Substitution notebook: a nanobody against a Chloroflexota thioredoxin family protein

Target, a thioredoxin family protein from Chloroflexota: MALLQVVVAQHCPFCRDAEELARRARTWFPDLNIEILDLEADGAVKPDAVAAVPTFLLDGRVLALGNPRAEDLRRRLARRLAARCRGGGAHATYDPRDRS
Starting nanobody, the first template: QVQLQESGGGLVQPGGSLRLSCAASGSTVIFDFMGWYRQAPGKQRELVAAINSGGSTKYADSVKGRFTISRDNAKNTVYLQMNSLKPEDTAVYYCTAYDFGRIAKYWGQGTQVTVSS

In silico complex, binder last:
């Protein structure tokens, strides 16, 4: 299943809007898994690709920086999810054992 | 050390205007966001306005149309223009800034705004 992560920080005024936008994304794509990654939570690990909050990641790759418009987010998700199905298992998971 | 210094508070009549400034020192980074919170006696601190590094803004419903936030990235300074002030706007106003590189949020010491006849 595809994973949408929203990278946030505590007390970030723009981050609550990002969480709401992610919840709307589930209504568009019911099979989408959603995770809120709070950089200030105990044990949080900042993904290397993330340079700002909020940031949307789909399967570990940046999908959007900041808060996109809802229609833009929906379009980006649709394109990436469709490519995932057509790409014959172009899964964005990282596995260190696959590297020589 | 990052330090935030507010200025521009004071006593003003209802319907009057004030402009708050907050300058950040001790760093040359452009903060991910800067903003203003306020706290009246016996109440919880609440967001007034925020602005991110790209210029997008967010306002509390109670101040929309009356307050305007802006920033000058070259000076690491955020401003709050407060128009049509009401007694309900009386509070200590705190500047805040967020530095993504350090995963750190900073607060100023606060500046008093009092709206009274």
């Amino acid at each position: 299943m595809a994973l949408l992560q929203v990278v946030v920080a505590q007390h970030c005024p723009f981050c609550r809007d990002a969480e709401e936008l992610a919840r709307r994304a589930r209504t568009w794509f019911p099979d989408l898994n959603i995770e809120i990654l709070d950089l200030e939570a105990d044990g949080a690990v900042k993904p290397d690709a993330v340079a700002a909050v909020p940031t949307f990641l789909l399967d570990g790759r940046v999908l959007a920086l900041g808060n996109p418009r809802a229609e833009d987010l929906r379009r980006r998700l649709a394109r990436r999810l469709a490519a995932r199905c057509r790409g014959g298992g172009a899964h964005a998971t990282y596995d260190p054992r696959d590297r020589s | 050390q990052v330090q935030l210094q507010e200025s521009g508070g004071g006593l003003v009549q209802p319907g009057g205007s004030l402009r708050l400034s907050c300058a950040a020192s001790g760093s040359t980074v452009i903060f991910d966001f800067m903003g203003w919170y306020r706290q009246a006696p016996g109440k919880q601190r609440e967001l007034v306005a925020a602005i991110n590094s790209g210029g997008s803004t967010k306002y509390a419903d109670s101040v929309k149309g009356r307050f305007t936030i802006s920033r000058d990235n070259a000076k690491n300074t955020v401003y709050l223009q407060m128009n049509s002030l009401k007694p309900e706007d009386t509070a200590v106003y705190y500047c805040t800034a967020y530095d993504f590189g350090r995963i750190a949020k900073y607060w100023g010491q606060g500046t008093q705004v009092t709206v009274s006849s």

No structure or outcome here was measured: the complexes are computed models, and each change in binding reflects how a structure prediction model scored that variant's interface.

1. The first candidate carried I103L, in CDR3 of the binder, and was predicted to be neutral, so the template stayed as it was. Binder Ile103 had rested against target Leu39, and Leu103 did the same. The likely reason is that the two side chains are similar in size and equally nonpolar, so the contact with a leucine changed little.

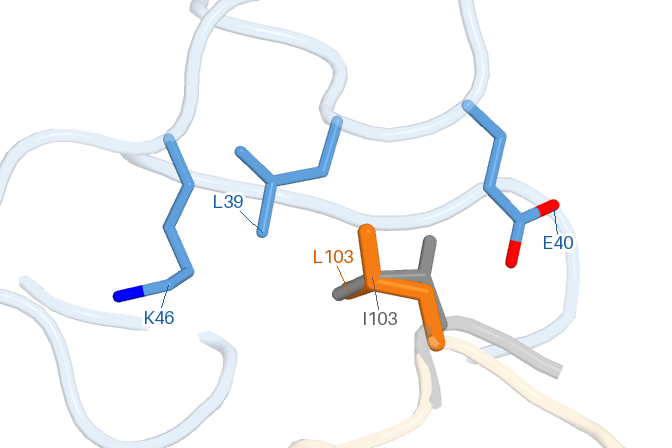
Close-up of I103L near target Leu39, Glu40 and Lys46, with the old side chain in gray, the new one in orange and the target's residues in blue. Throughout, dashed lines are the polar contacts of just the one model drawn; a bond that most other predictions lack is treated as absent in the text.

2. The next candidate joined a CDR2 and a CDR3 substitution, S56W/Y98E, and was predicted to bind worse; the template was kept. Binder Ser56 had only grazed target Phe14, while binder Tyr98 had lain against target Ala9 and Val53. Neither new side chain could be placed reliably. A negative charge probably suits the nonpolar pair Ala9 and Val53 poorly, but the two effects were not separated.

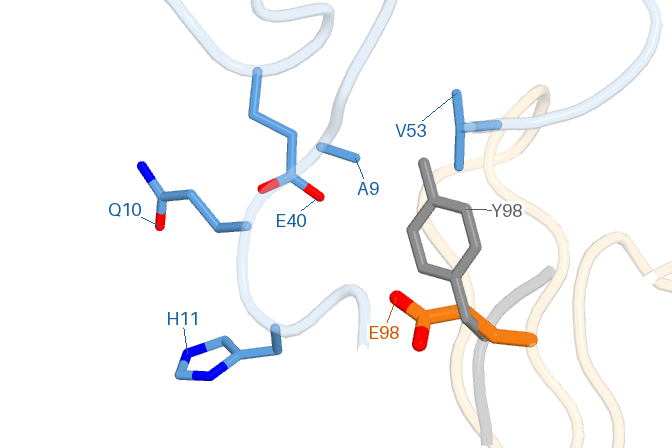
Close-up of Y98E, with target Ala9, Gln10, His11, Glu40 and Val53 drawn.

3. Y98A/I103L changed two CDR3 positions and was predicted to weaken binding, leaving the template in place. In the template, Tyr98 covered target Ala9 and Val53, and Ile103 touched target Leu39; the model gave no dependable position for either replacement. Because I103L had been neutral alone, suspicion falls on Y98A, which removes the whole aromatic ring, though that substitution was not tried by itself.

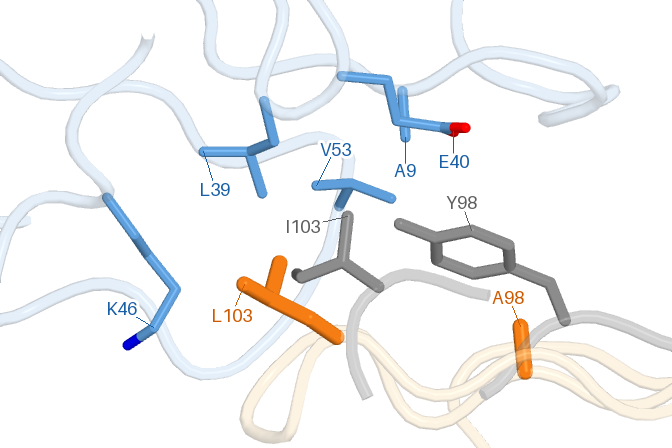
Close-up of Y98A and I103L, with target Ala9, Leu39, Glu40, Lys46 and Val53 drawn.

4. Y98M/I103Y, at the same two CDR3 positions, ranked lower in the predictions, and the template did not change. The contacts at stake were again Tyr98 with target Ala9 and Val53, and Ile103 with target Leu39. The new side chains were not confidently placed. Methionine is nonpolar but has no ring, so greasiness alone may not be enough at 98; the larger, more polar tyrosine at 103 could equally have contributed.

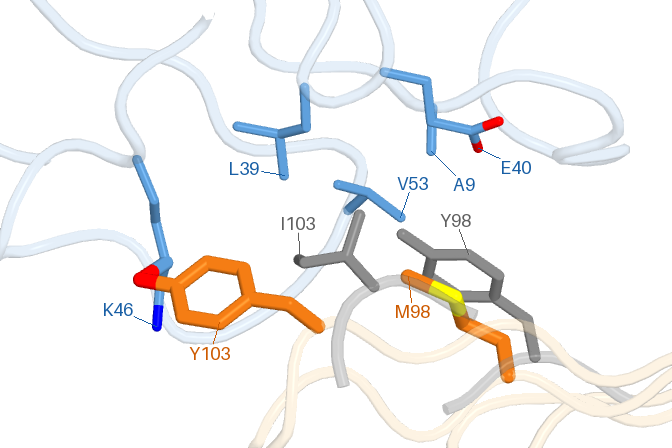
Close-up of Y98M and I103Y, with target Ala9, Leu39, Glu40, Lys46 and Val53 drawn.

5. I51F, a single CDR2 substitution, was predicted to impair binding, and the template was retained. Binder Ile51 had made only slight contact with target Phe14. Phenylalanine might have been expected to add contact with another aromatic residue, yet its placement was uncertain. Its greater bulk may have been hard to accommodate, but the contacts do not settle the matter.

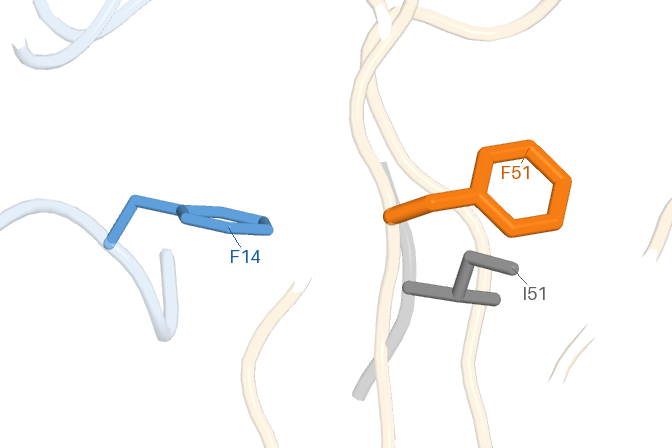
Close-up of I51F beside target Phe14.

6. Y98R/I103M, both in CDR3, was predicted to be deleterious, so the template stood. Tyr98 had been in contact with target Ala9 and Val53, and Ile103 with target Leu39; neither new side chain had a trustworthy position. Arginine places a positive charge where the target offers two small nonpolar side chains, a plausible cause, although I103M may have played a part.

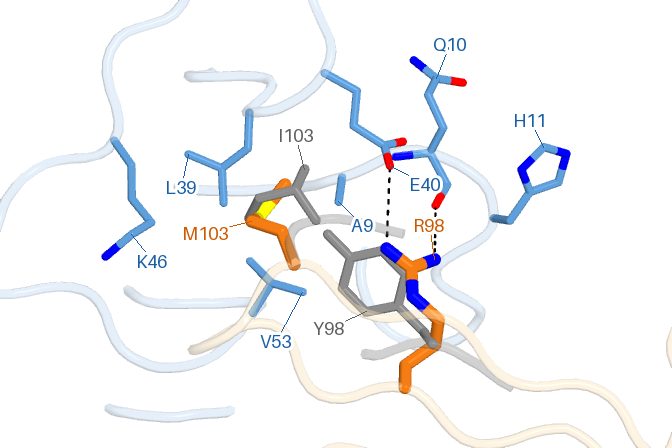
Close-up of Y98R and I103M, with target Ala9, Gln10, His11, Leu39, Glu40, Lys46 and Val53 drawn.

7. Y98H/F100Y, again in CDR3, was predicted to bind worse and was not carried forward. Binder Phe100 had the broadest set of contacts in the template, reaching target Leu39, Lys46, Val50, Ala51, Ala52 and Val53, while Tyr98 met Ala9 and Val53. The model was unsure of both replacements. Each new side chain is more polar than phenylalanine, which may fit this largely nonpolar surface less well, but the pair cannot be untangled.

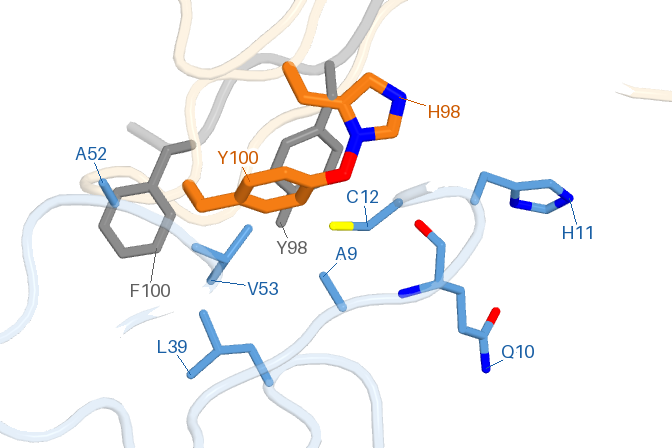
Close-up of Y98H and F100Y, with target Ala9, Gln10, His11, Cys12, Leu39, Ala52 and Val53 drawn.

8. D32N, a single CDR1 substitution, was predicted to strengthen binding by a large margin and was carried into the template. Binder Asp32 had made only marginal contact with target Ala52 and Val53. Asn32 sat firmly against both, and its side chain formed a hydrogen bond to the backbone of Val53. Asparagine is close to aspartate in size but carries no charge, which probably made it easier to settle against this nonpolar stretch.

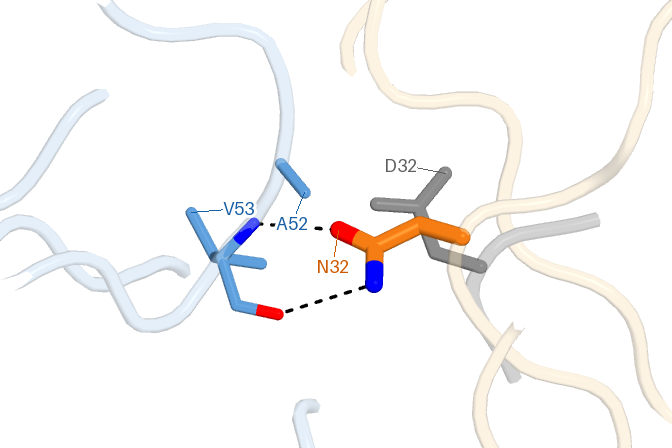
Close-up of D32N beside target Ala52 and Val53.

9. K58R/I103L, in CDR2 and CDR3, was predicted to be neutral, and the template was left alone. Binder Lys58 had touched target Pro13 and formed a salt bridge with target Asp17. Arg58 kept the salt bridge, hydrogen-bonded to the backbone of Pro13 and lay against Phe14, while Leu103 still touched Leu39. Both residues at 58 are positively charged, which likely explains why the exchange cost little; the added contacts brought no predicted gain.

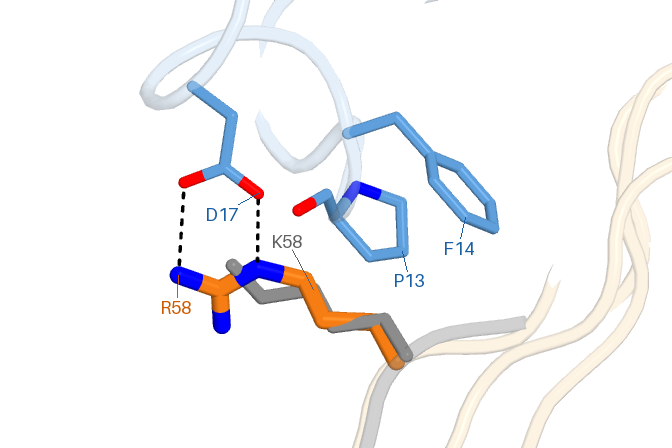
Close-up of K58R, with target Pro13, Phe14 and Asp17 drawn.

10. I103V/K105F, two CDR3 substitutions, was predicted to improve binding, and both entered the template. Val103 kept the contact with target Leu39. Lys105 had touched target His11 and hydrogen-bonded to its backbone; Phe105 kept the touch but lost that bond. Elsewhere, the backbone of binder Gly101 gained a hydrogen bond to target Lys46, which may have helped. The gain belongs to the pair, since neither substitution was tested alone.

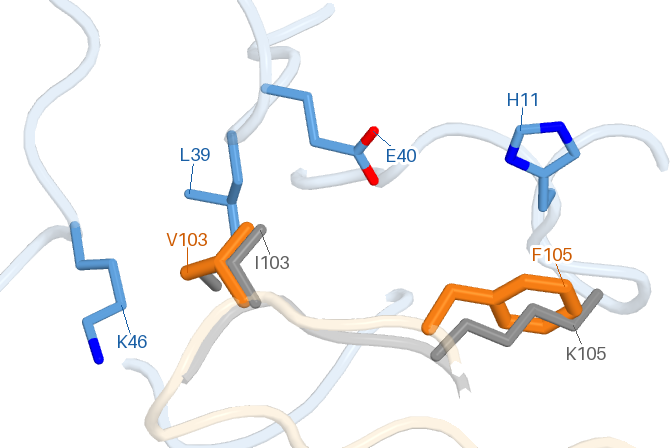
Close-up of I103V and K105F, with target His11, Leu39, Glu40 and Lys46 drawn.

11. F33E/T57Y, in CDR1 and CDR2, was predicted to be strongly deleterious, so the template was unchanged. Binder Phe33 had been in contact with target Cys12, Pro13 and Phe14, whereas Thr57 had only brushed Phe14. Neither replacement was placed with confidence. Exchanging a large nonpolar ring for a negative charge beside Pro13 and Phe14 is a likely source of the loss, though T57Y was present too.

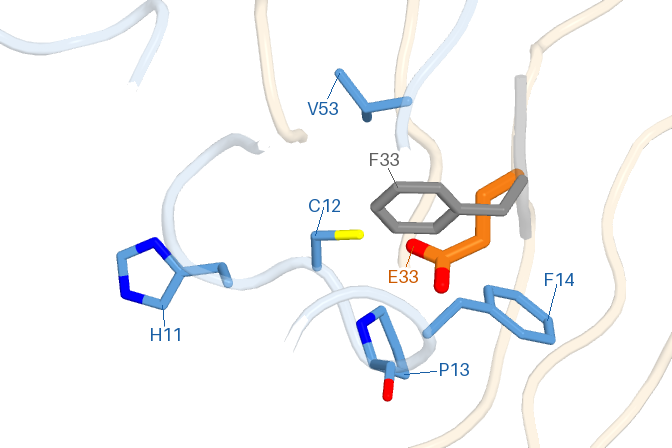
Close-up of F33E laid onto the earlier design's pose, with target His11, Cys12, Pro13, Phe14 and Val53 drawn.

12. N32D/V103K, in CDR1 and CDR3, ranked far lower in the predictions, and the template was kept. Asn32 had contacted target Ala52 and Val53 and hydrogen-bonded to the backbone of Val53; Val103 had touched target Leu39. Both new side chains lacked a reliable position. Restoring the charge at 32 fits the earlier large gain from removing it, but the lysine put beside Leu39 may also have hurt.

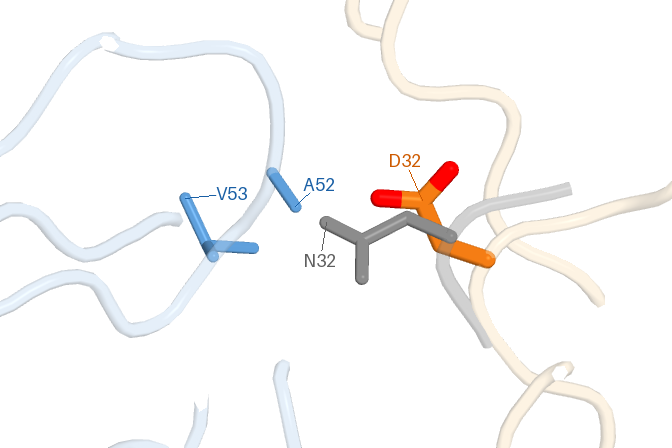
Close-up of N32D beside target Ala52 and Val53.

13. Y98F/F105T, both in CDR3, was predicted to be beneficial, and the two joined the template. Phe98 held the same contacts with target Ala9 and Val53 that Tyr98 had made. Thr105 made only faint contact with His11 and Glu40, where Phe105 had rested against His11, and binder Phe33 now reached His11. Keeping the ring while dropping its polar hydroxyl may suit Ala9 and Val53, but the gain cannot be assigned to either substitution.

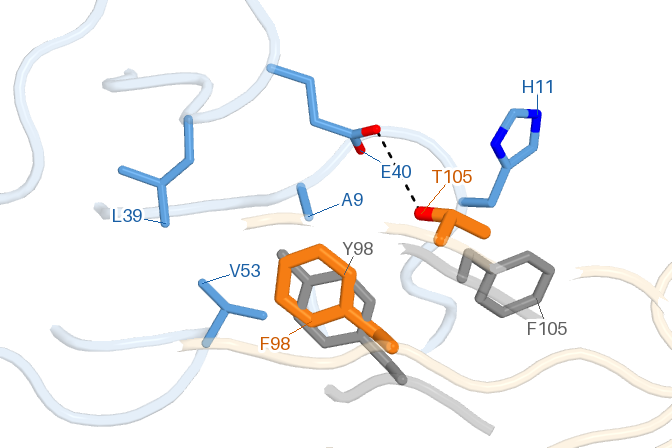
Close-up of Y98F and F105T, with target Ala9, His11, Leu39, Glu40 and Val53 drawn.

14. F98H, a single CDR3 substitution, was predicted to weaken binding greatly, and the template remained. Where Phe98 had sat squarely against target Ala9 and Val53, His98 kept only a light touch on them. The backbone hydrogen bond from binder Phe100 to target Lys46 disappeared, while Lys58 gained one to the backbone of Pro13. Histidine is smaller and more polar than phenylalanine, which probably suits this nonpolar pair less.

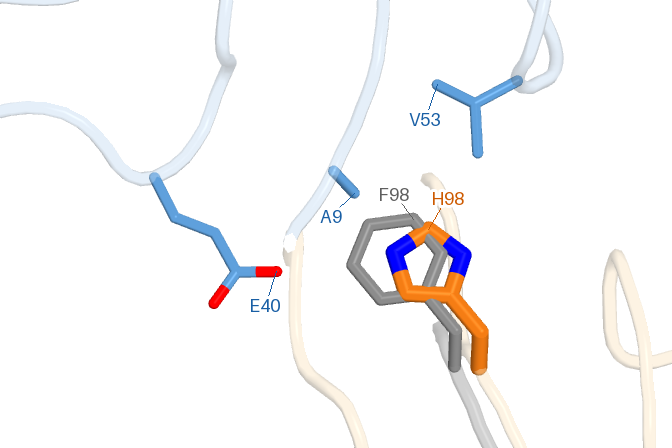
Close-up of F98H, with target Ala9, Glu40 and Val53 drawn.

15. N32V/F33V changed two neighbouring CDR1 positions and was predicted to bind far worse; the template stood. Val32 only skimmed target Ala51, Ala52 and Val53 and lost the hydrogen bond to Val53's backbone. Val33 kept Phe14 but gave up His11, Cys12 and Pro13, and the backbone hydrogen bonds from Phe100 and Gly101 to Lys46 were gone. Valine can neither replace asparagine's hydrogen bond nor match phenylalanine's size, so both changes may have contributed.

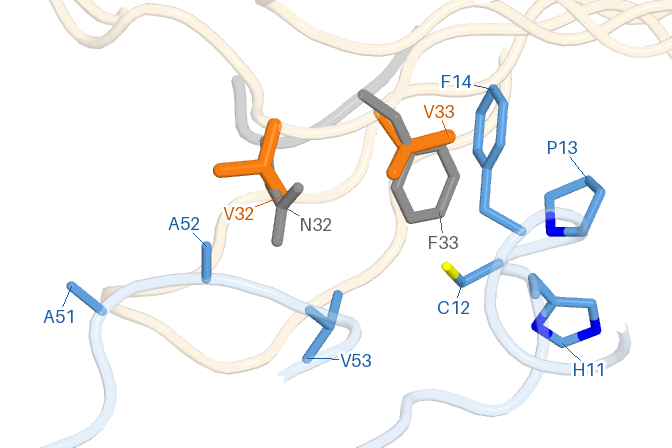
Close-up of N32V and F33V, with target His11, Cys12, Pro13, Phe14, Ala51, Ala52 and Val53 drawn.

16. A50V/F98I, in CDR2 and CDR3, was predicted to impair binding severely and was not carried forward. Binder Ala50 had contacted target Pro13 and Phe14, and Phe98 had contacted Ala9 and Val53. The model could not place either new side chain confidently. Isoleucine is nonpolar but not aromatic, so the missing ring is one possible reason; the extra bulk at 50 is another.

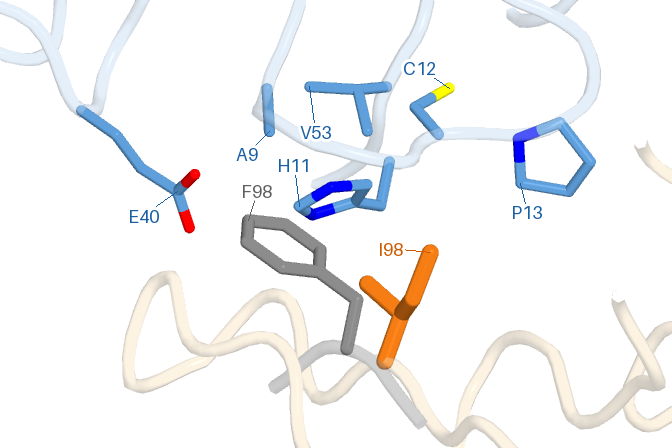
Close-up of F98I, with target Ala9, His11, Cys12, Pro13, Glu40 and Val53 drawn.

17. N32Y, alone in CDR1, was predicted to be highly deleterious, and the template was retained. Tyr32 kept the contacts with target Ala52 and Val53, and even the hydrogen bond to Val53's backbone. The losses lay elsewhere: Phe33 no longer touched His11, and Phe100 and Gly101 lost their backbone hydrogen bonds to Lys46. Tyrosine's much greater size may have disturbed these neighbours.

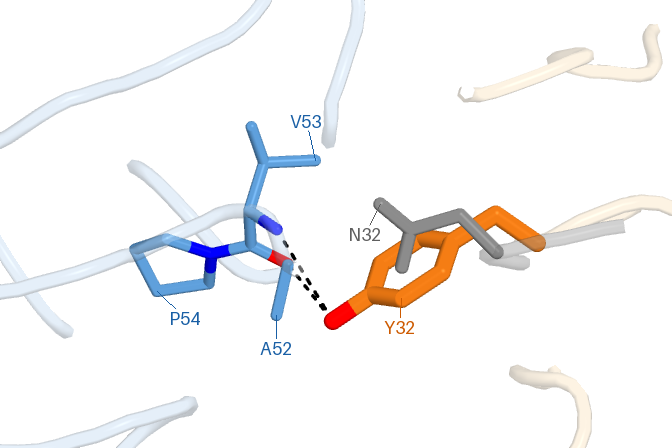
Close-up of N32Y, with target Ala52, Val53 and Pro54 drawn.

The best design overall was the template set by the thirteenth candidate, which differs from the start by D32N, Y98F, I103V and K105T. It was predicted to bind far better than the starting nanobody, with moderate confidence in the modelled interface.

Final nanobody: QVQLQESGGGLVQPGGSLRLSCAASGSTVIFNFMGWYRQAPGKQRELVAAINSGGSTKYADSVKGRFTISRDNAKNTVYLQMNSLKPEDTAVYYCTAFDFGRVATYWGQGTQVTVSS

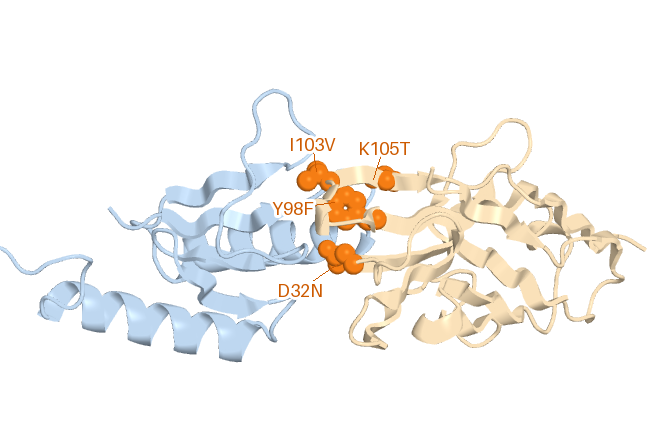
The whole final complex, with the target in pale blue, the binder in pale orange and the side chains that differ from the start as orange spheres.

What this target wants from a binder

The predictions favor a mostly nonpolar binder surface with a few well-placed polar contacts. At binder position 32, they favor a compact, uncharged side chain that can hydrogen-bond to the backbone of target Val53. Asparagine did this; tyrosine kept the bond but still ranked far lower, so size matters as well.

Position 98, facing target Ala9 and Val53, favors an aromatic, largely nonpolar side chain. Phenylalanine and tyrosine both appeared in favored designs, and histidine alone was strongly unfavorable. Alanine, glutamate, methionine, arginine and isoleucine also fared badly, but always with a partner substitution. Phe33, against His11, Cys12, Pro13 and Phe14, and Phe100, spanning Leu39 to Val53, look best left as large nonpolar rings, although their replacements were likewise tested only in pairs.

Position 58 favors a positive charge to pair with target Asp17, and lysine and arginine seemed interchangeable. Position 103 tolerates small changes among nonpolar side chains beside Leu39; lysine there came only with a poor partner, so its own cost is unknown. Position 105 is less clear, because both of its changes came in pairs.

The predictions advise against placing charge beside Ala52 and Val53, and against adding bulk at position 51. Extra bulk at 50, 56 or 57 also coincided with losses, but never alone. Keeping the backbone of Phe100 and Gly101 within hydrogen-bonding reach of target Lys46 appears worthwhile, since several poorly ranked candidates lost one or both of those bonds.